Q: The target is a bacterial polymerase nucleotidyl transferase domain-containing protein.

Target sequence: MNTAVATTEDVLERLRAFKESRQAEYGLSSLGVFGSFAHGQAQEESDVDIVFETTEPNLFRTSRMKQELEELLARRVDVVRLRERMNPRLKRRILQEARYV

Starting binder: NNDGQLLTKKVILNFLPYMRKQLKKAGFEITEDFDEILADLAKNLRAESDGPIPKGKMRGVIEFFMKYLGLSKEMQSAIRYLFDTFFAAQ

Co-folded model of the target and the binder:
């Protein structure tokens, strides 16, 4: 069982390992954190906001990846695939804030 | 039980355009992002094996779909209603 991530560096370290070990399963071309954990404002109850790109978009796989990330980070995780036609405010936030591994 | 109900791929693929149509008729905006992700879901479902899918699993996928698109609370409620009523009639 993993302890809950507390810092940006905790998140980045675990995401780096996840990308290396699970890249092929999820077709990951990028993986990163944004939101409160990206800029050091995370609180005890904060969710982890994860952004990714993939060569093989698949909502069934994305749902499984979310579950794996929640186990890895020991926190609730919101995952979002970076895509051209997504909500423009969210896209701008990701482009400005995301820290990639 | 209801969430243990097994759904065929065909029935699920029929639900997706029905849902879209009913949301549009109810006055909800159907964005290009919505349509792109809905099309991806349909494509992925067609690529799955032909085995039946438990309704509870499909409900989880629909819940993820709604959150992934950031749909309004009202739109989410409408989708849950459509899901429940459509599959109760199957």
């Amino acid at each position: 069982m993993n302890t809950a991530v507390a810092t940006t560096e905790d998140v980045l370290e675990r995401l780096r390992a996840f990308k290396e070990s699970r890249q092929a399963e999820y077709g990951l071309s990028s993986l990163g954190v944004f939101g409160s954990f990206a800029h050091g404002q995370a609180q005890e109850e904060s969710d982890v906001d994860i952004v990714f790109e993939t060569t093989e978009p698949n909502l069934f796989r994305t749902s499984r990846m979310k579950q794996e990330l929640e186990e890895l980070l020991a926190r609730r995780v919101d995952v979002v695939r970076l895509r051209e036609r997504m909500n423009p405010r969210l896209k701008r936030r990701i482009l400005q804030e995301a820290r990639y591994v | 039980n209801n969430d243990g109900q097994l759904l065929t791929k065909k029935v699920i693929l029929n639900f997706l355009p029905y849902m879209r149509k009913q949301l549009k008729k109810a006055g909800f905006e159907i964005t290009e992002d919505f349509d792109e992700i809905l099309a991806d879901l349909a494509k992925n479902l067609r690529a799955e094996s032909d085995g039946p899918i438990p309704k509870g699993k499909m409900r989880g996928v629909i819940e993820f779909f709604m959150k992934y698109l950031g749909l309004s609370k009202e739109m989410q409620s409408a989708i849950r209603y459509l899901f429940d009523t459509f599959f109760a009639a199957q």

A: All structures and outcomes here are inferred from computational predictions, not measured.

Q: The first trial makes E32D and N44S in the binder's second helix. What happens?

A: Predicted affinity decreases. In the starting design, E32 forms a salt bridge with target R85, and N44 rests against target N58 and F60. Both replacements are shorter and may fall out of reach, but the variant has no reliable placement to confirm this. The start remains the baseline.

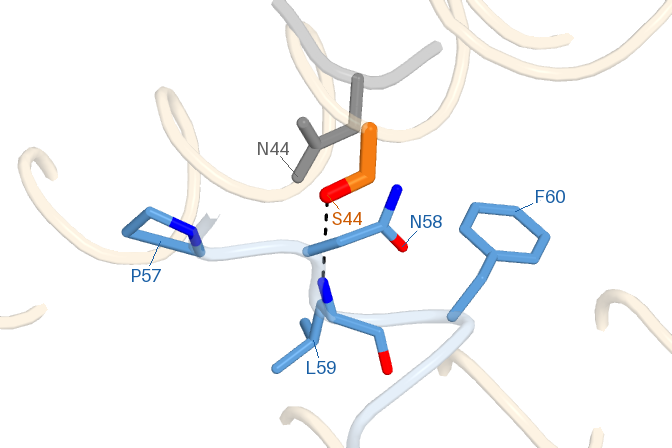
N44S beside target N58 and F60, with the old side chain gray, the new one orange and target residues blue. In every panel, a dashed line is a polar contact in that particular model; a bond that most other predictions lack is treated as absent in the text.

Q: What about N44L with F64S, in the third helix?

A: This is expected to be a weaker binder. The ring of F64 touches target L59, T62, S63, K66 and V79, a surface that a small, polar serine probably cannot cover. Leucine also removes the amide at binder position 44. The binding pose becomes uncertain, and neither edit can be singled out.

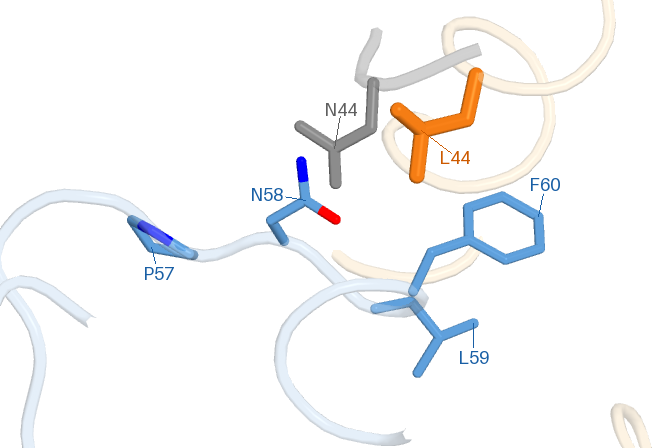
N44L with target P57, N58, L59 and F60.

Q: And I37H with L41Y, both in the second helix?

A: The predicted effect is negative. I37 lies against target R83, and L41 against the hydrophobic target pair L59 and F60. Rings with polar groups may fit poorly where these aliphatic side chains sit, though the new contacts cannot be placed with confidence.

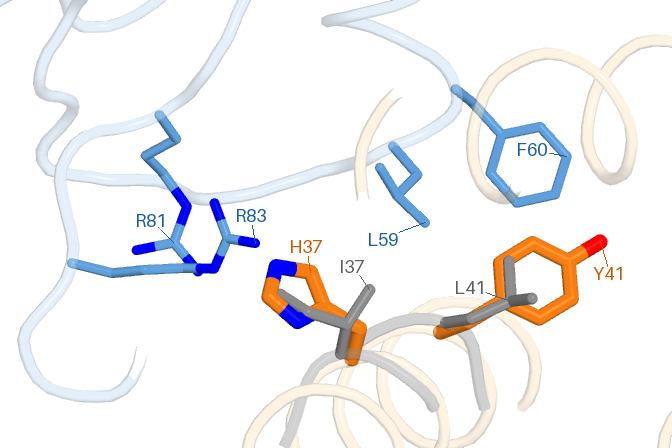
I37H and L41Y laid onto the earlier design's pose, with target L59, F60, R81 and R83.

Q: How does D33A with L41M fare?

A: The pair is expected to hurt. D33, in the second helix, pairs its charge with target R83 and touches target R85 and M86. Alanine cannot form that salt bridge, while methionine brings a more flexible chain to target L59 and F60. No dependable pose emerges to show which matters.

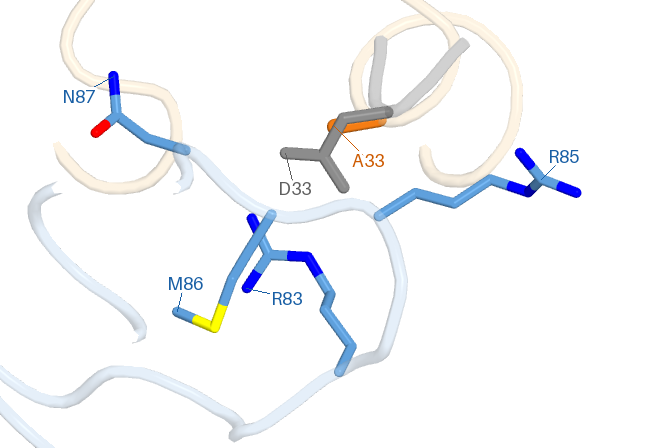
D33A superimposed on the earlier design's pose, near target R83, R85, M86 and N87.

Q: What does F64W do alone?

A: It lowers predicted affinity. Tryptophan keeps the aromatic character, but its larger ring system may not fit among target L59, T62, S63, K66 and V79. Crowding is only an inference, since the variant's position on the target is unclear.

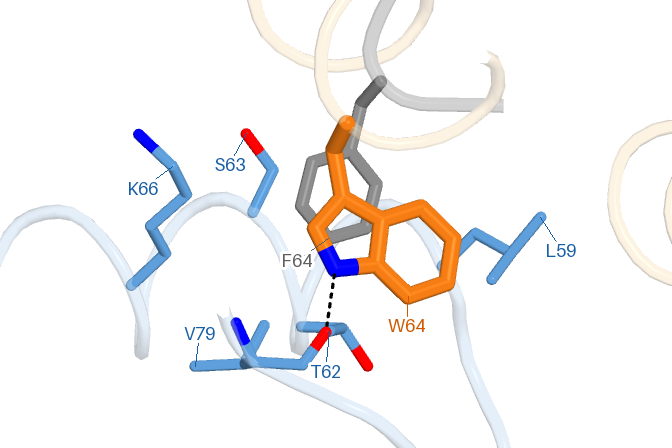
F64W among target L59, T62, S63, K66 and V79.

Q: What comes of N44D together with Y68G, in the third helix?

A: Predicted affinity increases greatly, and both edits enter the baseline. D44 stays against target N58 and F60 and adds a hydrogen bond to the target backbone at L59. Y68 had covered target L59, V80, R81 and R83; G68 instead hydrogen bonds to R83 through its own backbone. Binder E48 also reaches target F60, while binder F64 leaves target K66. Removing the ring may let the helix approach more closely, but the trial does not separate the edits.

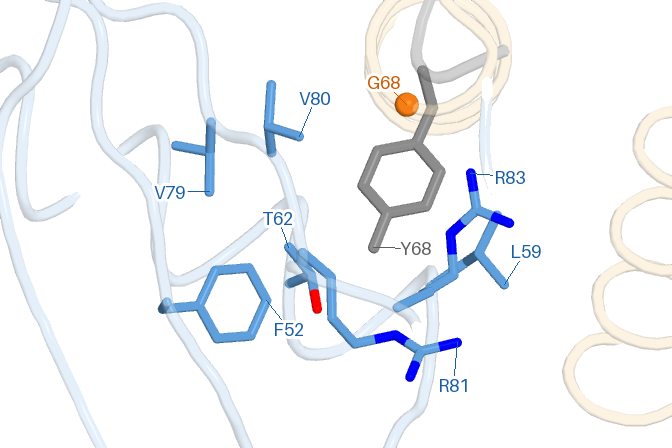
Y68G with nearby target residues, including L59, V80, R81 and R83.

Q: How about E48W in a loop and G60A in the third helix?

A: The result is expected to be a weaker binder, so the baseline stands. W48 touches target F60 as the glutamate did, and A60, like the glycine, only grazes target S63. Binder D33 and D40 gain contacts, but binder L41 loses target F60. That loss may outweigh the gains, though the contacts give no clear explanation.

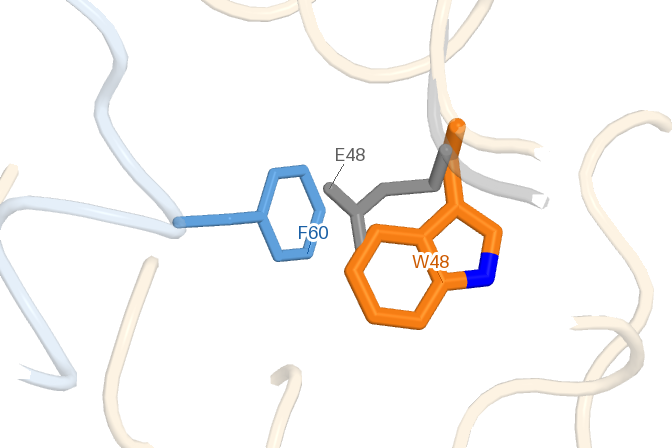
E48W next to target F60.

Q: What happens with K57R and L69F, both in the third helix?

A: Predicted affinity drops sharply. Both original residues only skim the target. R57 now sits near target R64, bringing positive charges together, and F69 presses on target R83. Binder D33 loses its salt bridge to that arginine, and binder F65 leaves target L59. Repulsion and disturbance around R83 are both plausible causes.

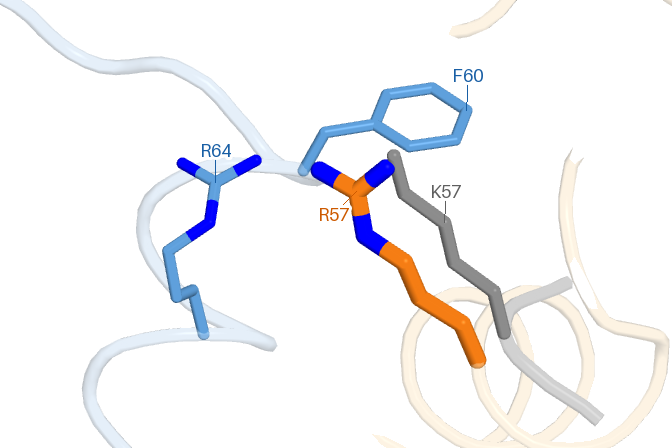
K57R with target F60 and R64.

Q: And E36D alone, in the second helix?

A: The predicted effect is positive, and D36 is carried forward. Either acid forms a salt bridge with target R85, and binder D33 now also touches target M86. Aspartate is one carbon shorter, so it may hold the same charge pair with less flexibility or let this target loop settle closer.

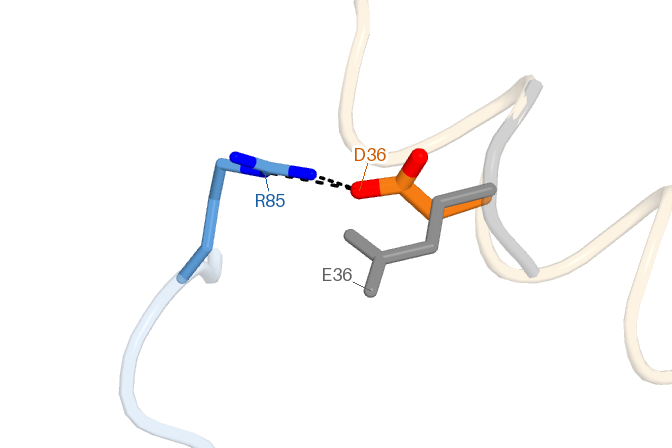
E36D beside target R85.

Q: What is the outcome of L41V with D44V?

A: They are expected to hurt badly. V41 keeps target L59 but no longer reaches F60. V44 still touches target N58 and F60, but its nonpolar side chain cannot accept the hydrogen bond from the L59 backbone. Binder E48 also loses target F60. New contacts from binder D40, I53 and V61 apparently do not compensate.

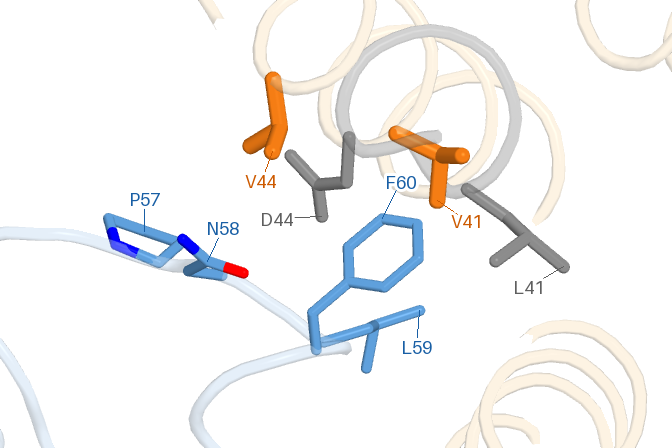
D44V and L41V with target P57, N58, L59 and F60.

Q: Suppose the third helix takes V61K and F64Y?

A: The predicted effect is strongly negative. K61 stays on target F60 and hydrogen bonds to target S63. Y64 trades packing against target L59, T62 and V79 for contact with K66 and a hydrogen bond to the V79 backbone. Despite polar gains elsewhere, binder I37 and G68 lose target R83, and binder M58 loses target F60. Extra polar contacts seem a poor exchange for the original fit.

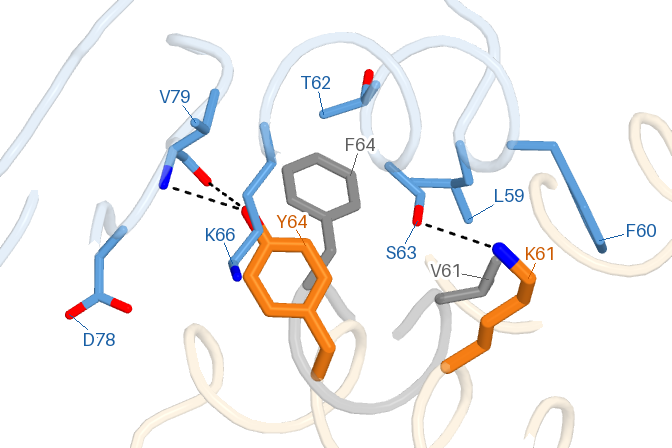
F64Y and V61K among target residues including L59, F60, S63, K66 and V79.

Q: What about D44Q and its neighbor L45V?

A: A much weaker binder is expected. Q44 keeps the aspartate's partners, including the target L59 backbone, and V45 still touches target F60. The surroundings shift, however: binder L41 loses target F60, binder F64 loses target L59, and binder D33 loses target M86, while other residues move onto L59 and F60. The altered side-chain lengths may seat the helices less well.

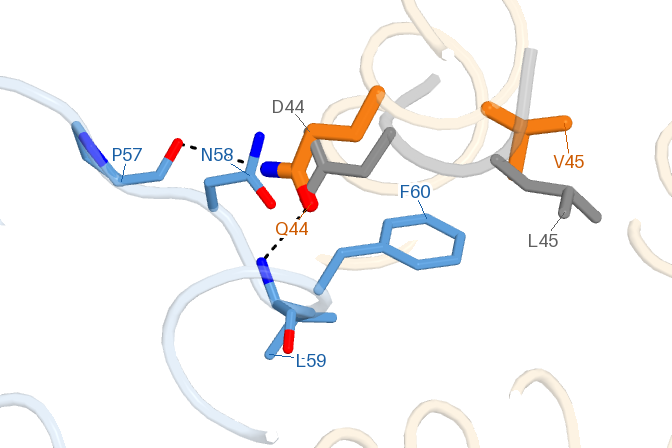
D44Q and L45V near target P57, N58, L59 and F60.

Q: How do D40L and D44N, in the second helix, compare with the baseline?

A: They are expected to help, and both are kept. D40 only brushed target L59 and R81, whereas L40 nestles against target P57 and L59, nonpolar partners that suit leucine. Binder I37 and V61 also gain target L59. Position 44 returns to asparagine and retains the backbone hydrogen bond, so that bond needs no negative charge. Fuller hydrophobic packing is a plausible reason, though neither edit is tested alone.

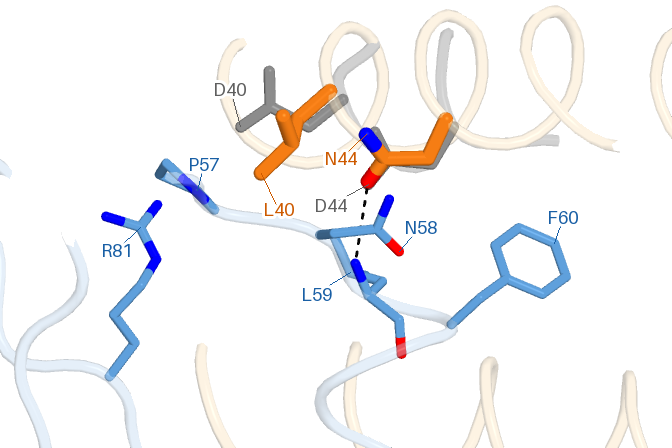
D44N and D40L with target P57, N58, L59, F60 and R81.

Q: What does M58A, in the third helix, do?

A: Predicted affinity decreases. Methionine's long, nonpolar side chain reaches target F60, while alanine makes no consistent contact with the target. This single edit suggests that covering the ring from here matters, even with other binder residues around it.

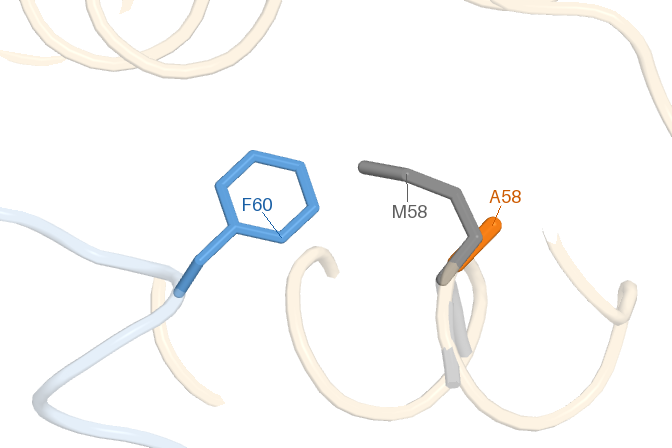
M58A beside target F60.

Q: And E32S?

A: The predicted effect is about neutral, and the baseline keeps E32. Serine still lies against target R85, with a hydrogen bond replacing the salt bridge. The charge here seems dispensable, perhaps because binder D36 already pairs with that arginine.

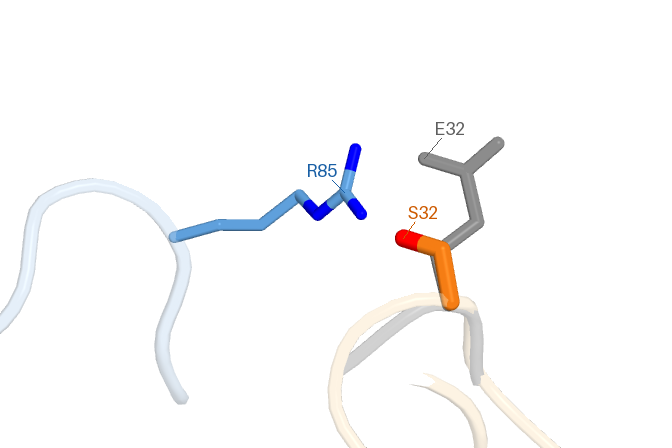
E32S next to target R85.

Q: What follows from D33E with D36A?

A: Predicted affinity falls steeply. E33 preserves the salt bridge to target R83 and the contacts with R85 and M86, but A36 gives up its position's bridge to R85. Binder E32 packs less against that arginine too, and binder F64 shifts from target L59 toward S63 and K66. The missing acid is a likely factor, although the longer chain at 33 may contribute.

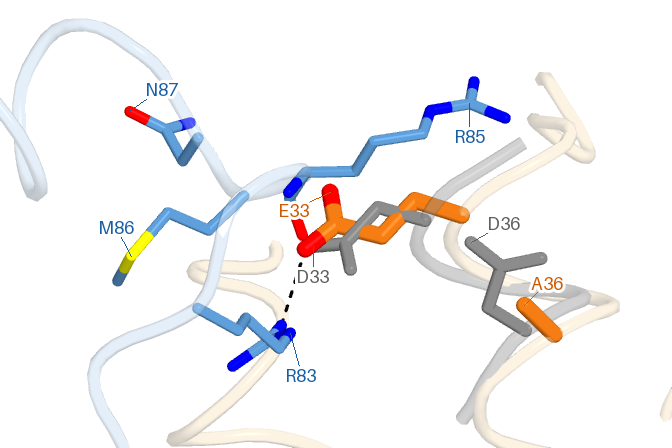
D33E and D36A with target R83, R85, M86 and N87.

Q: How about N44Q with M58F?

A: This is expected to be a far weaker binder. Q44 hydrogen bonds to the target backbone at P57 and L59 but leaves F60. Binder F58 makes no lasting contact where methionine touched that ring, and binder E48 loses it too. Uncovering target F60 probably costs more than is gained, even with a new salt bridge from binder K67 to target D78.

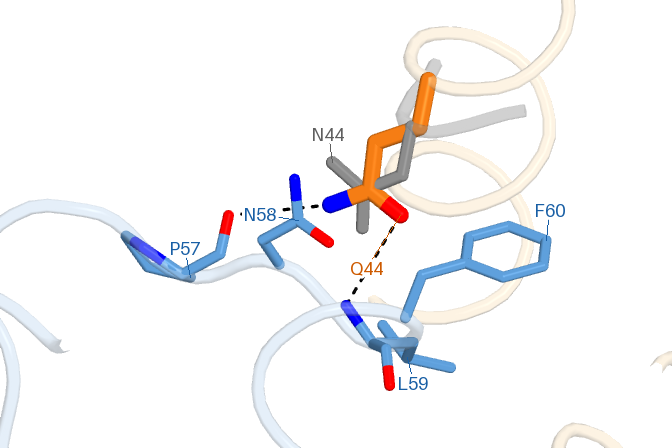
N44Q beside target P57, N58, L59 and F60.

Q: What happens with D33A and D36Y?

A: The predicted effect is large and negative. The salt bridges from these positions to target R83 and R85 disappear: A33 has no stable partner, and Y36 merely grazes target R81. Binder E32, F65 and K67 also lose packing. Neutral side chains appear to serve this positively charged loop poorly.

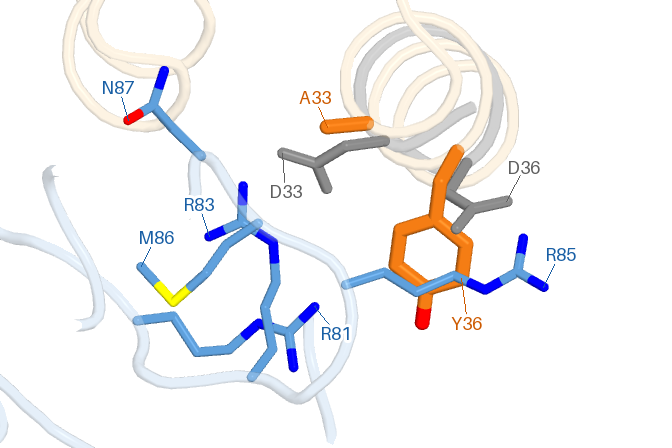
D33A and D36Y with target R81, R83, R85, M86 and N87.

Q: And F64V alone?

A: A much stronger binder is expected, and V64 joins the baseline. Phenylalanine touched target L59, T62 and V79; valine sits against T62 and S63. Binder K67 gains a salt bridge to target D78, while binder L41 leaves target L59 and F60. A compact nonpolar group may seat the helix better. That would fit the setbacks with bulkier tryptophan and tyrosine and with polar serine, although those arose on earlier baselines, the latter two alongside other edits.

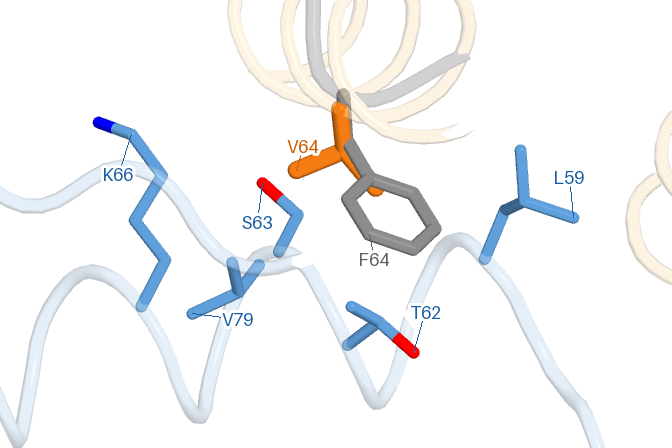
F64V among target L59, T62, S63, K66 and V79.

Q: Which design is best overall?

A: It is the one carrying E36D, D40L, F64V and Y68G, with position 44 back at asparagine. Its predicted affinity is far above the start's, and its interface is modelled with confidence.

Final binder: NNDGQLLTKKVILNFLPYMRKQLKKAGFEITEDFDDILALLAKNLRAESDGPIPKGKMRGVIEVFMKGLGLSKEMQSAIRYLFDTFFAAQ

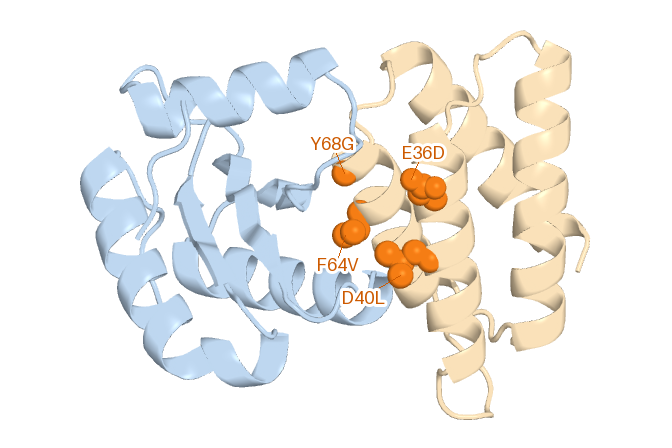
The whole final complex, with the target pale blue, the binder pale orange and side chains that differ from the start as orange spheres.

Q: What does this target want from a binder?

A: The predictions favor a largely nonpolar cover over target P57, L59 and F60. Binder I37, L40, V61 and F65 surround L59, with L40 also reaching P57, while binder L45, E48, M58 and V61 meet F60. Beside them, binder position 44 suits asparagine or aspartate, which can touch F60 and accept a hydrogen bond from the L59 backbone.

At the target's arginine loop, they favor short acids: binder D33 for R83 and binder D36 for R85. Binder position 32 tolerates serine as well as glutamate.

Along the binder's third helix, the preferred combination is a compact valine at 64, lysine at 67 to pair with target D78, and glycine at 68. The backbones of binder G68 and nearby G70 hydrogen bond to target R83 and N87, respectively.

The predictions disfavor variants that shorten binder M58 to alanine, remove the acids at 33 or 36, enlarge the ring at 64, or bring a positive charge near target R64. Much of that evidence comes from paired edits, but it repeatedly suggests that extra hydrogen bonds and salt bridges do not make up for disturbed packing around target L59 and F60.